# Tuning a minibinder against cyclic pyranopterin monophosphate synthase

The target was cyclic pyranopterin monophosphate synthase from Bacillota: MGLNHFDEDGKAVMVDVTEKSDTLRIAQAKGIIRVNCDVYEAIKRGTSAKGDVLAVAATAGIMAAKKTWELIPMCHQIPIGSCKVDFEKNDERREVTCTCIVRTAGKTGAEMEALTGVIVALLTIYDMCKSMDKFMEITGVELIKKTGGKSGDVINERCINV

The starting design was a 79-residue minibinder: GKYKIKEIDLESDGKLKIILEDEDGEKVMKVKVKAKKNDDGTITLNMNIPLGPNASELTLPILLKVLKIVLEFILDVIR

Co-folded model of the target and the binder:
């Protein structure tokens, strides 16, 4: 197995979290897919022959976030308490913004799970719509917020106040 | 169709570029990732995947292989 984390002898290792306490940890990621007019109208109207593209993408993103440890062997499996995938549409730019928020009470953060959720959701939109747009772009994939949750750390304004 | 990862390039600290090409040398997918762990513990991450005209023939296994490489790179940065 090709693993990315190796000690000085070239042996695969995971980060040791044995002595870490379980705490509330929240991670949020976002990303954007830019599409042409045909794809955007199909998403906006929900009339695609392939069903509701955003609903399928949200489901795919949630499933992928839960299985991140299968995709990335060096990631610890974490107890996901909640995973929410949402979309925001921008008519002017023909963009769909995906946000994934993952909450866990565990020994390590959920950054990779949030990122996986966003990226897989956006790739699902691409896969469902690729016959209608040859030049889609996934951009702006960012990790917005990470909290180590011993207190009421605040998710930034863009994620909560909308 | 047959697709190969043509290039995996760490161009500078915290950057990853992946290019997939078809048999004719046409780009079907490009992935650019920039990732940095900031002094305050936050993560700056930017990722672009511009898709070429032949990208509609990409299969899920190829996309997941590329995704695995990207996520492993990000994990190394945020550790």
């Amino acid at each position: 197995m090709g693993l990315n984390h190796f000690d000085e002898d070239g042996k695969a290792v995971m980060v040791d979290v044995t002595e870490k306490s379980d705490t509330l940890r929240i991670a949020q990621a976002k990303g954007i897919i830019r599409v042409n007019c045909d794809v955007y109208e199909a998403i906006k109207r929900g009339t695609s022959a392939k069903g509701d593209v955003l609903a399928v993408a949200a489901t795919a993103g949630i499933m992928a976030a839960k299985k991140t440890w299968e995709l990335i062997p060096m990631c610890h499996q974490i107890p996901i308490g909640s995973c929410k995938v949402d979309f925001e549409k921008n008519d002017e730019r023909r963009e769909v913004t995906c946000t994934c928020i993952v909450r866990t009470a565990g020994k390590t953060g959920a950054e990779m799970e949030a990122l996986t959720g966003v990226i897989v959701a956006l790739l699902t939109i691409y896969d469902m719509c690729k016959s209608m747009d040859k030049f889609m772009e996934i951009t702006g994939v960012e990790l917005i917020k990470k909290t180590g949750g011993k207190s009421g750390d605040v998710i930034n304004e863009r994620c909560i106040n909308v | 169709g047959k697709y190969k990862i043509k290039e995996i390039d760490l161009e500078s600290d915290g950057k990853l570029k992946i290019i997939l090409e078809d048999e004719d040398g046409e780009k079907v997918m490009k992935v650019k990732v920039k990732a940095k762990k900031n002094d305050d513990g936050t993560i700056t991450l930017n990722m672009n995947i511009p898709l070429g005209p032949n990208a509609s023939e990409l299969t899920l296994p190829i996309l997941l292989k590329v995704l695995k490489i990207v996520l492993e790179f990000i994990l190394d940065v945020i550790r």

The binder's fourth strand paired with the target's backbone from M136 to G140. Its first helix lay against a largely hydrophobic surface that included target M112, L115, I119 and Y126, and the loop between strand and helix reached target K130. All structures and outcomes here were computed, and none was measured experimentally. Each round was compared with the best design so far, called the working design.

## Round 1: S to H at position 56

Binder S56, in the loop, hydrogen-bonded to target K134 and, through a backbone contact, to K130. Changing it to H was expected to make binding neither stronger nor weaker. The histidine only grazed both lysines, suggesting that the serine's bonds were dispensable. S56 stayed.

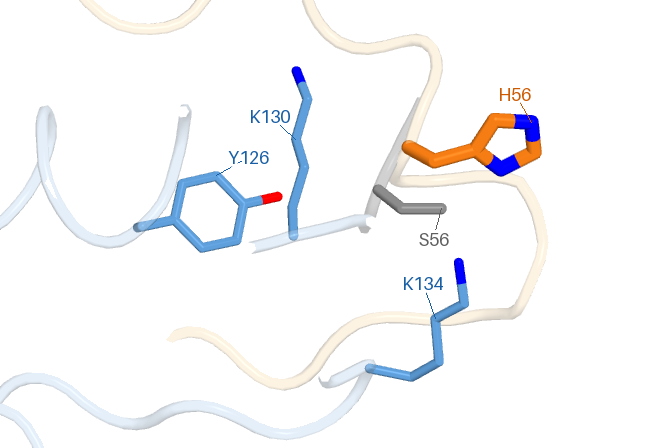
S to H at position 56 beside target Y126, K130 and K134, with the old side chain gray, the new one orange and target residues blue. Here and below, any dashes link polar atoms that lie close in one sampled model; the text counts only contacts that most of the models share.

## Round 2: L to Y at position 51 and L to Q at position 75

The binder's strand residue L51 rested on target Y126 and M136, while helix residue L75 touched target H5, M74, C75 and M112. Scoring the pair suggested much poorer binding, and it was dropped. The complex could not be modelled reliably. Both substitutions brought polar groups to largely nonpolar contacts, but their effects could not be separated.

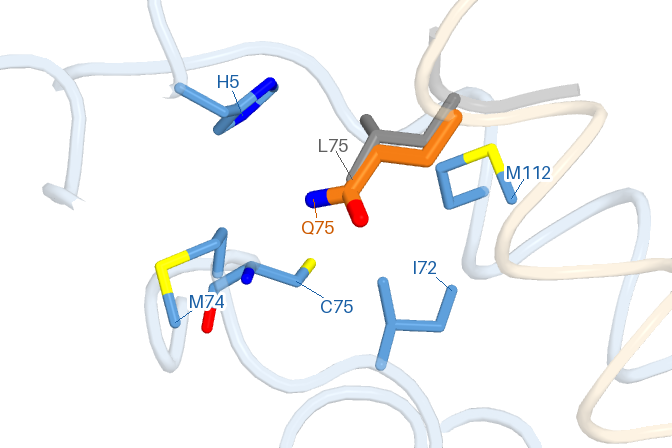
L to Q at position 75, with target H5, I72, M74, C75 and M112.

## Round 3: L to M at position 60

Binder L60, in the helix, had no consistent contact with the target. With M there, the prediction was a better binder, and it became the working design. Methionine lay against target L123 and D127, although binder S56 stopped packing against target K130. The longer, flexible side chain probably bridged a gap that branched leucine could not.

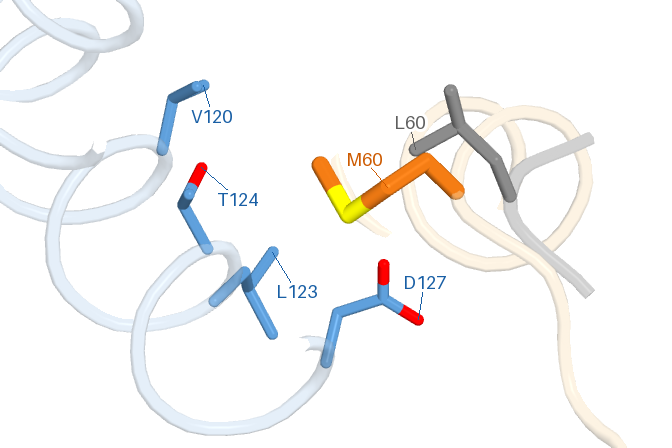
L to M at position 60, with target V120, L123, T124 and D127.

## Round 4: T to S at position 42 and G to F at position 52

The binder's strand residue T42 touched target V154, and loop residue G52 skimmed target K134 and F135. There was reason to expect similar binding after these substitutions, and neither was kept. S42 lost steady contact, while F52 merely brushed target K134. The added ring apparently found no pocket to fill.

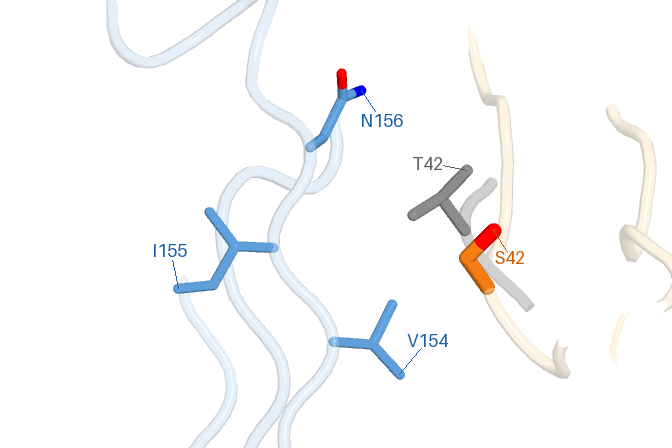
T to S at position 42, with target V154, I155 and N156.

## Round 5: L to F at position 51

Binder L51 now leaned on target Y126 and shared a backbone hydrogen bond with M136. Scoring F in its place suggested better binding, so it was carried forward. Phenylalanine preserved that bond and packed against target Y126, M136 and I138. Its broad ring probably filled the space between the target's helix and strand more completely.

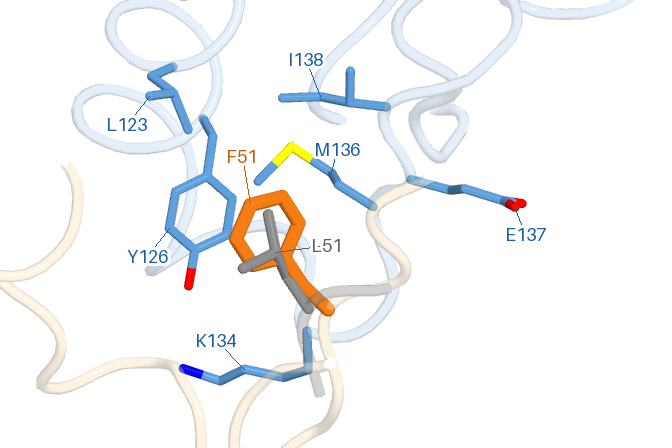
L to F at position 51, with target L123, Y126, K134, M136, E137 and I138.

## Round 6: L to E at position 63

Binder L63, in the helix, sat against target L123 and Y126. The change to E gave a far worse predicted binder and was discarded. No trustworthy binding arrangement emerged. Burying a carboxylate there would likely mean stripping away its water without supplying a compensating charge.

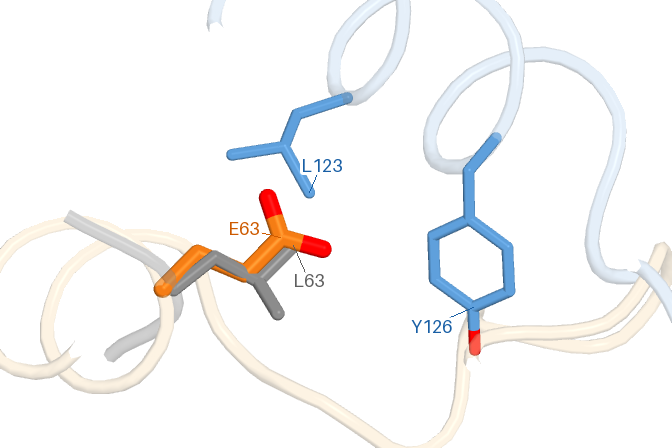
L to E at position 63, overlaid on the earlier design's pose, with target L123 and Y126.

## Round 7: I to F at position 43

Binder I43, in the strand, touched target L143. Substituting F was expected to leave binding about the same. The ring met that same leucine and gained no other partner, so extra bulk seemed to offer little here. I43 was retained.

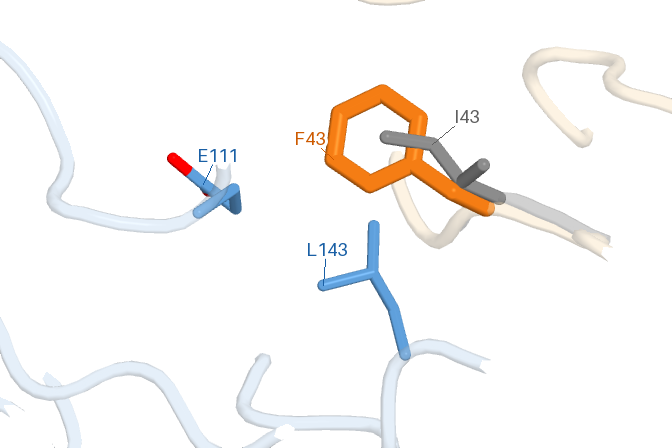
I to F at position 43, with target E111 and L143.

## Round 8: L to G at position 75

Binder L75 covered target M74, C75 and M112. Scoring G here suggested essentially unchanged binding, and leucine stayed. Glycine scarcely reached target M112, binder E72 gained contact with target P73, and binder L67 lost target L71. These shifts did not clearly explain the tolerance, but leucine appeared nonessential despite its several neighbors.

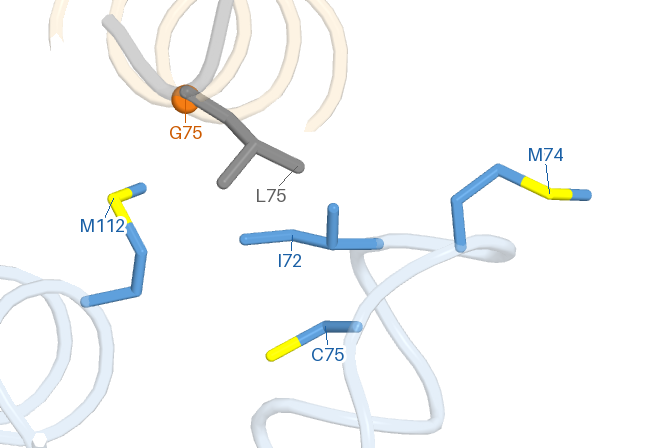
L to G at position 75, with target I72, M74, C75 and M112.

## Round 9: F to H at position 51

Binder F51 contacted target Y126, M136 and I138. With H, the prediction was a much worse binder, so F51 remained. Histidine touched only target F135. Among other shifts, the backbone hydrogen bonds from binder positions 51 and 49 to target M136 and I138 disappeared. A polar ring seemed ill suited to this hydrophobic spot, which might also have applied to tyrosine in round 2.

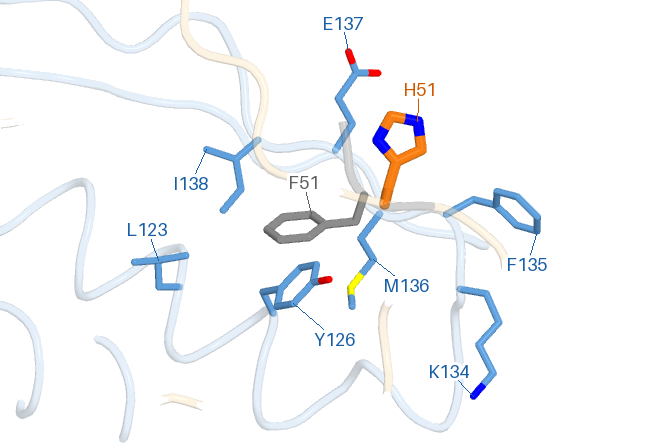
F to H at position 51, with target L123, Y126, K134, F135, M136, E137 and I138.

## Round 10: L to T at position 67 and L to S at position 71

In the binder's helix, L67 touched target L71 and I119, while the binder's own L71 touched target I72, M112 and T116. There was reason to expect weaker binding from the pair, and it was set aside. T67 kept only target I119, and S71 only target I72. The smaller, polar side chains probably left this surface poorly covered, though each one's share was unknown.

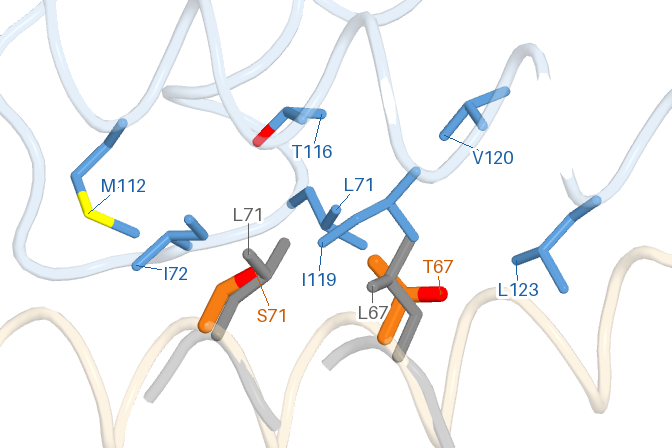
L to T at position 67 and L to S at position 71, with target L71, I72, M112, T116, I119, V120 and L123.

## Round 11: A to I at position 55 and I to V at position 78

The binder's loop residue A55 made a backbone hydrogen bond to target Y126, and helix residue I78 touched target M112. Scoring these substitutions suggested poorer binding, and neither was adopted. I55 met target K130 and S131 but lacked the hydrogen bond, while the shorter V78 made no lasting contact. Either loss could have mattered, and a new contact between binder L58 and target Y126 apparently did not compensate.

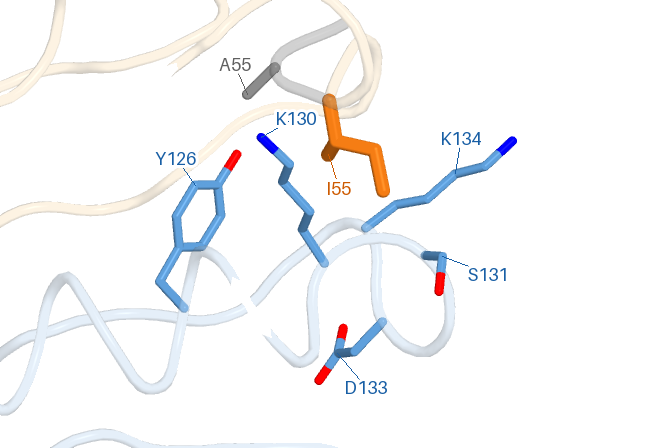
A to I at position 55, with target Y126, K130, S131, D133 and K134.

## Round 12: F to L at position 51 and I to M at position 78

Binder F51 spanned target Y126, M136 and I138, and binder I78 rested on target M112. The pair yielded a worse predicted binder and was rejected. L51 kept its backbone bond but packed only against target Y126, while M78 met target E111 instead of M112. Given round 5, losing the ring probably contributed, but methionine's effect remained unclear.

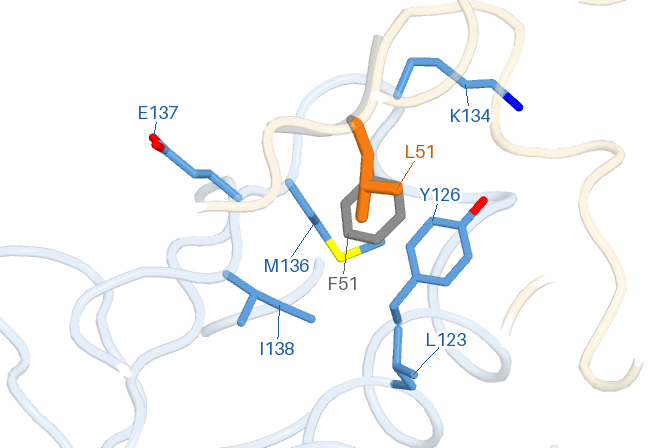
F to L at position 51, with target L123, Y126, K134, M136, E137 and I138.

## Round 13: P to K at position 50 and K to R at position 68

The binder's strand residue P50 lightly touched target M136 and E137, and helix residue K68 lay on target L71. These substitutions were expected to strengthen binding, and both entered the working design. K50 packed against target E137, and R68 reached target P73 as well as L71. Binder N48 gained a hydrogen bond to the backbone of target I138, while binder F51 lost its packing against M136.

Lysine might have complemented the glutamate's charge or suited the strand better than proline, and arginine might have covered more surface. Neither was tested alone.

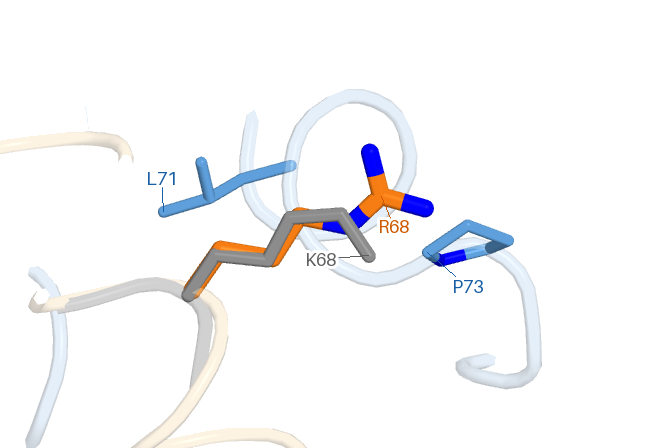
K to R at position 68, with target L71 and P73.

## Round 14: L to A at position 45 and L to G at position 58

The binder's strand residue L45 packed against target L115, V141 and E142, and loop residue L58 made a backbone hydrogen bond to target K130. Scoring the pair suggested far poorer binding, so both leucines stayed. A45 only grazed the target's strand, and G58 lost steady contact. Other contacts shifted too, including the loss of binder A55's bond to target Y126. A cavity at position 45, a looser loop, or both could have been responsible.

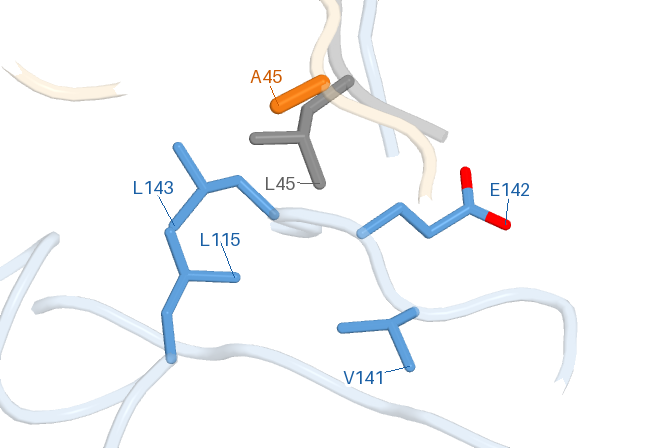
L to A at position 45, with target L115, V141, E142 and L143.

## Round 15: L to W at position 63 and L to I at position 67

Binder L63 touched target L123 and Y126, and binder L67 touched target L71 and I119. The prediction for the pair was no real change in binding, and it was not kept. W63 retained both partners, while I67 retained only I119. Binder N48 exchanged hydrogen-bond partners, and binder A55 lost its bond. Alongside rounds 6 and 10, this suggested that nonpolar character mattered more here than exact shape.

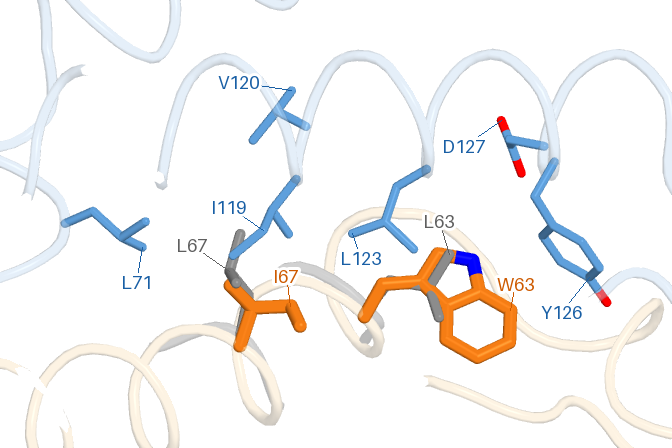
L to W at position 63 and L to I at position 67, with target L71, I119, V120, L123, Y126 and D127.

## Round 16: M to Q at position 60

Binder M60 lay across target L123, T124 and D127. There was reason to expect weaker binding with Q, so methionine remained. Glutamine made no stable contact, and binder L63 lost its hold on target L123 and Y126. Since leucine had also failed to engage, this position seemed to need both reach and nonpolar character.

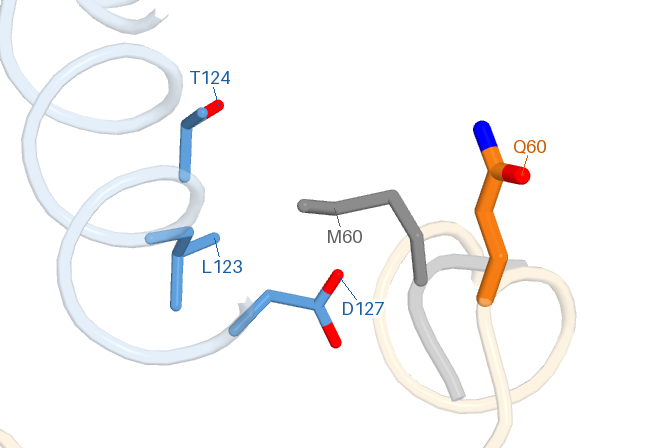
M to Q at position 60, with target L123, T124 and D127.

## The final design

The best design overall came from round 13: GKYKIKEIDLESDGKLKIILEDEDGEKVMKVKVKAKKNDDGTITLNMNIKFGPNASELTMPILLKVLRIVLEFILDVIR

It carried P to K at position 50, L to F at position 51, L to M at position 60 and K to R at position 68. Its interface was modelled with confidence, and it was predicted to bind far better than the starting design.

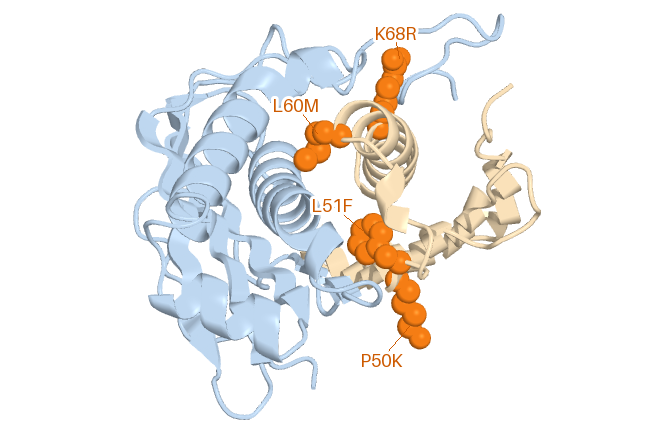
The final complex, with the target pale blue, the binder pale orange and the side chains that differ from the start as orange spheres.

## What this target wants from a binder

The predictions favored a binder strand paired with the target's backbone from M136 to V141, beside a nonpolar helix face. The clearest preferences were phenylalanine at binder position 51, against target Y126 and I138, and methionine at 60, reaching target L123, T124 and D127. Binder position 63 suited a sizable hydrophobic side chain against target L123 and Y126.

On evidence from paired substitutions, the predictions also favored K50 with R68 on the binder, hydrophobic bulk at 45, 67 and 71, and retaining A55, L58 and I78. Binder positions 42, 43, 52, 56 and 75 tolerated at least one alternative without gain. The changes to avoid were polar side chains at 51 or 60, a negative charge at 63, and combinations that shrank the hydrophobic contacts at 45, 67 and 71.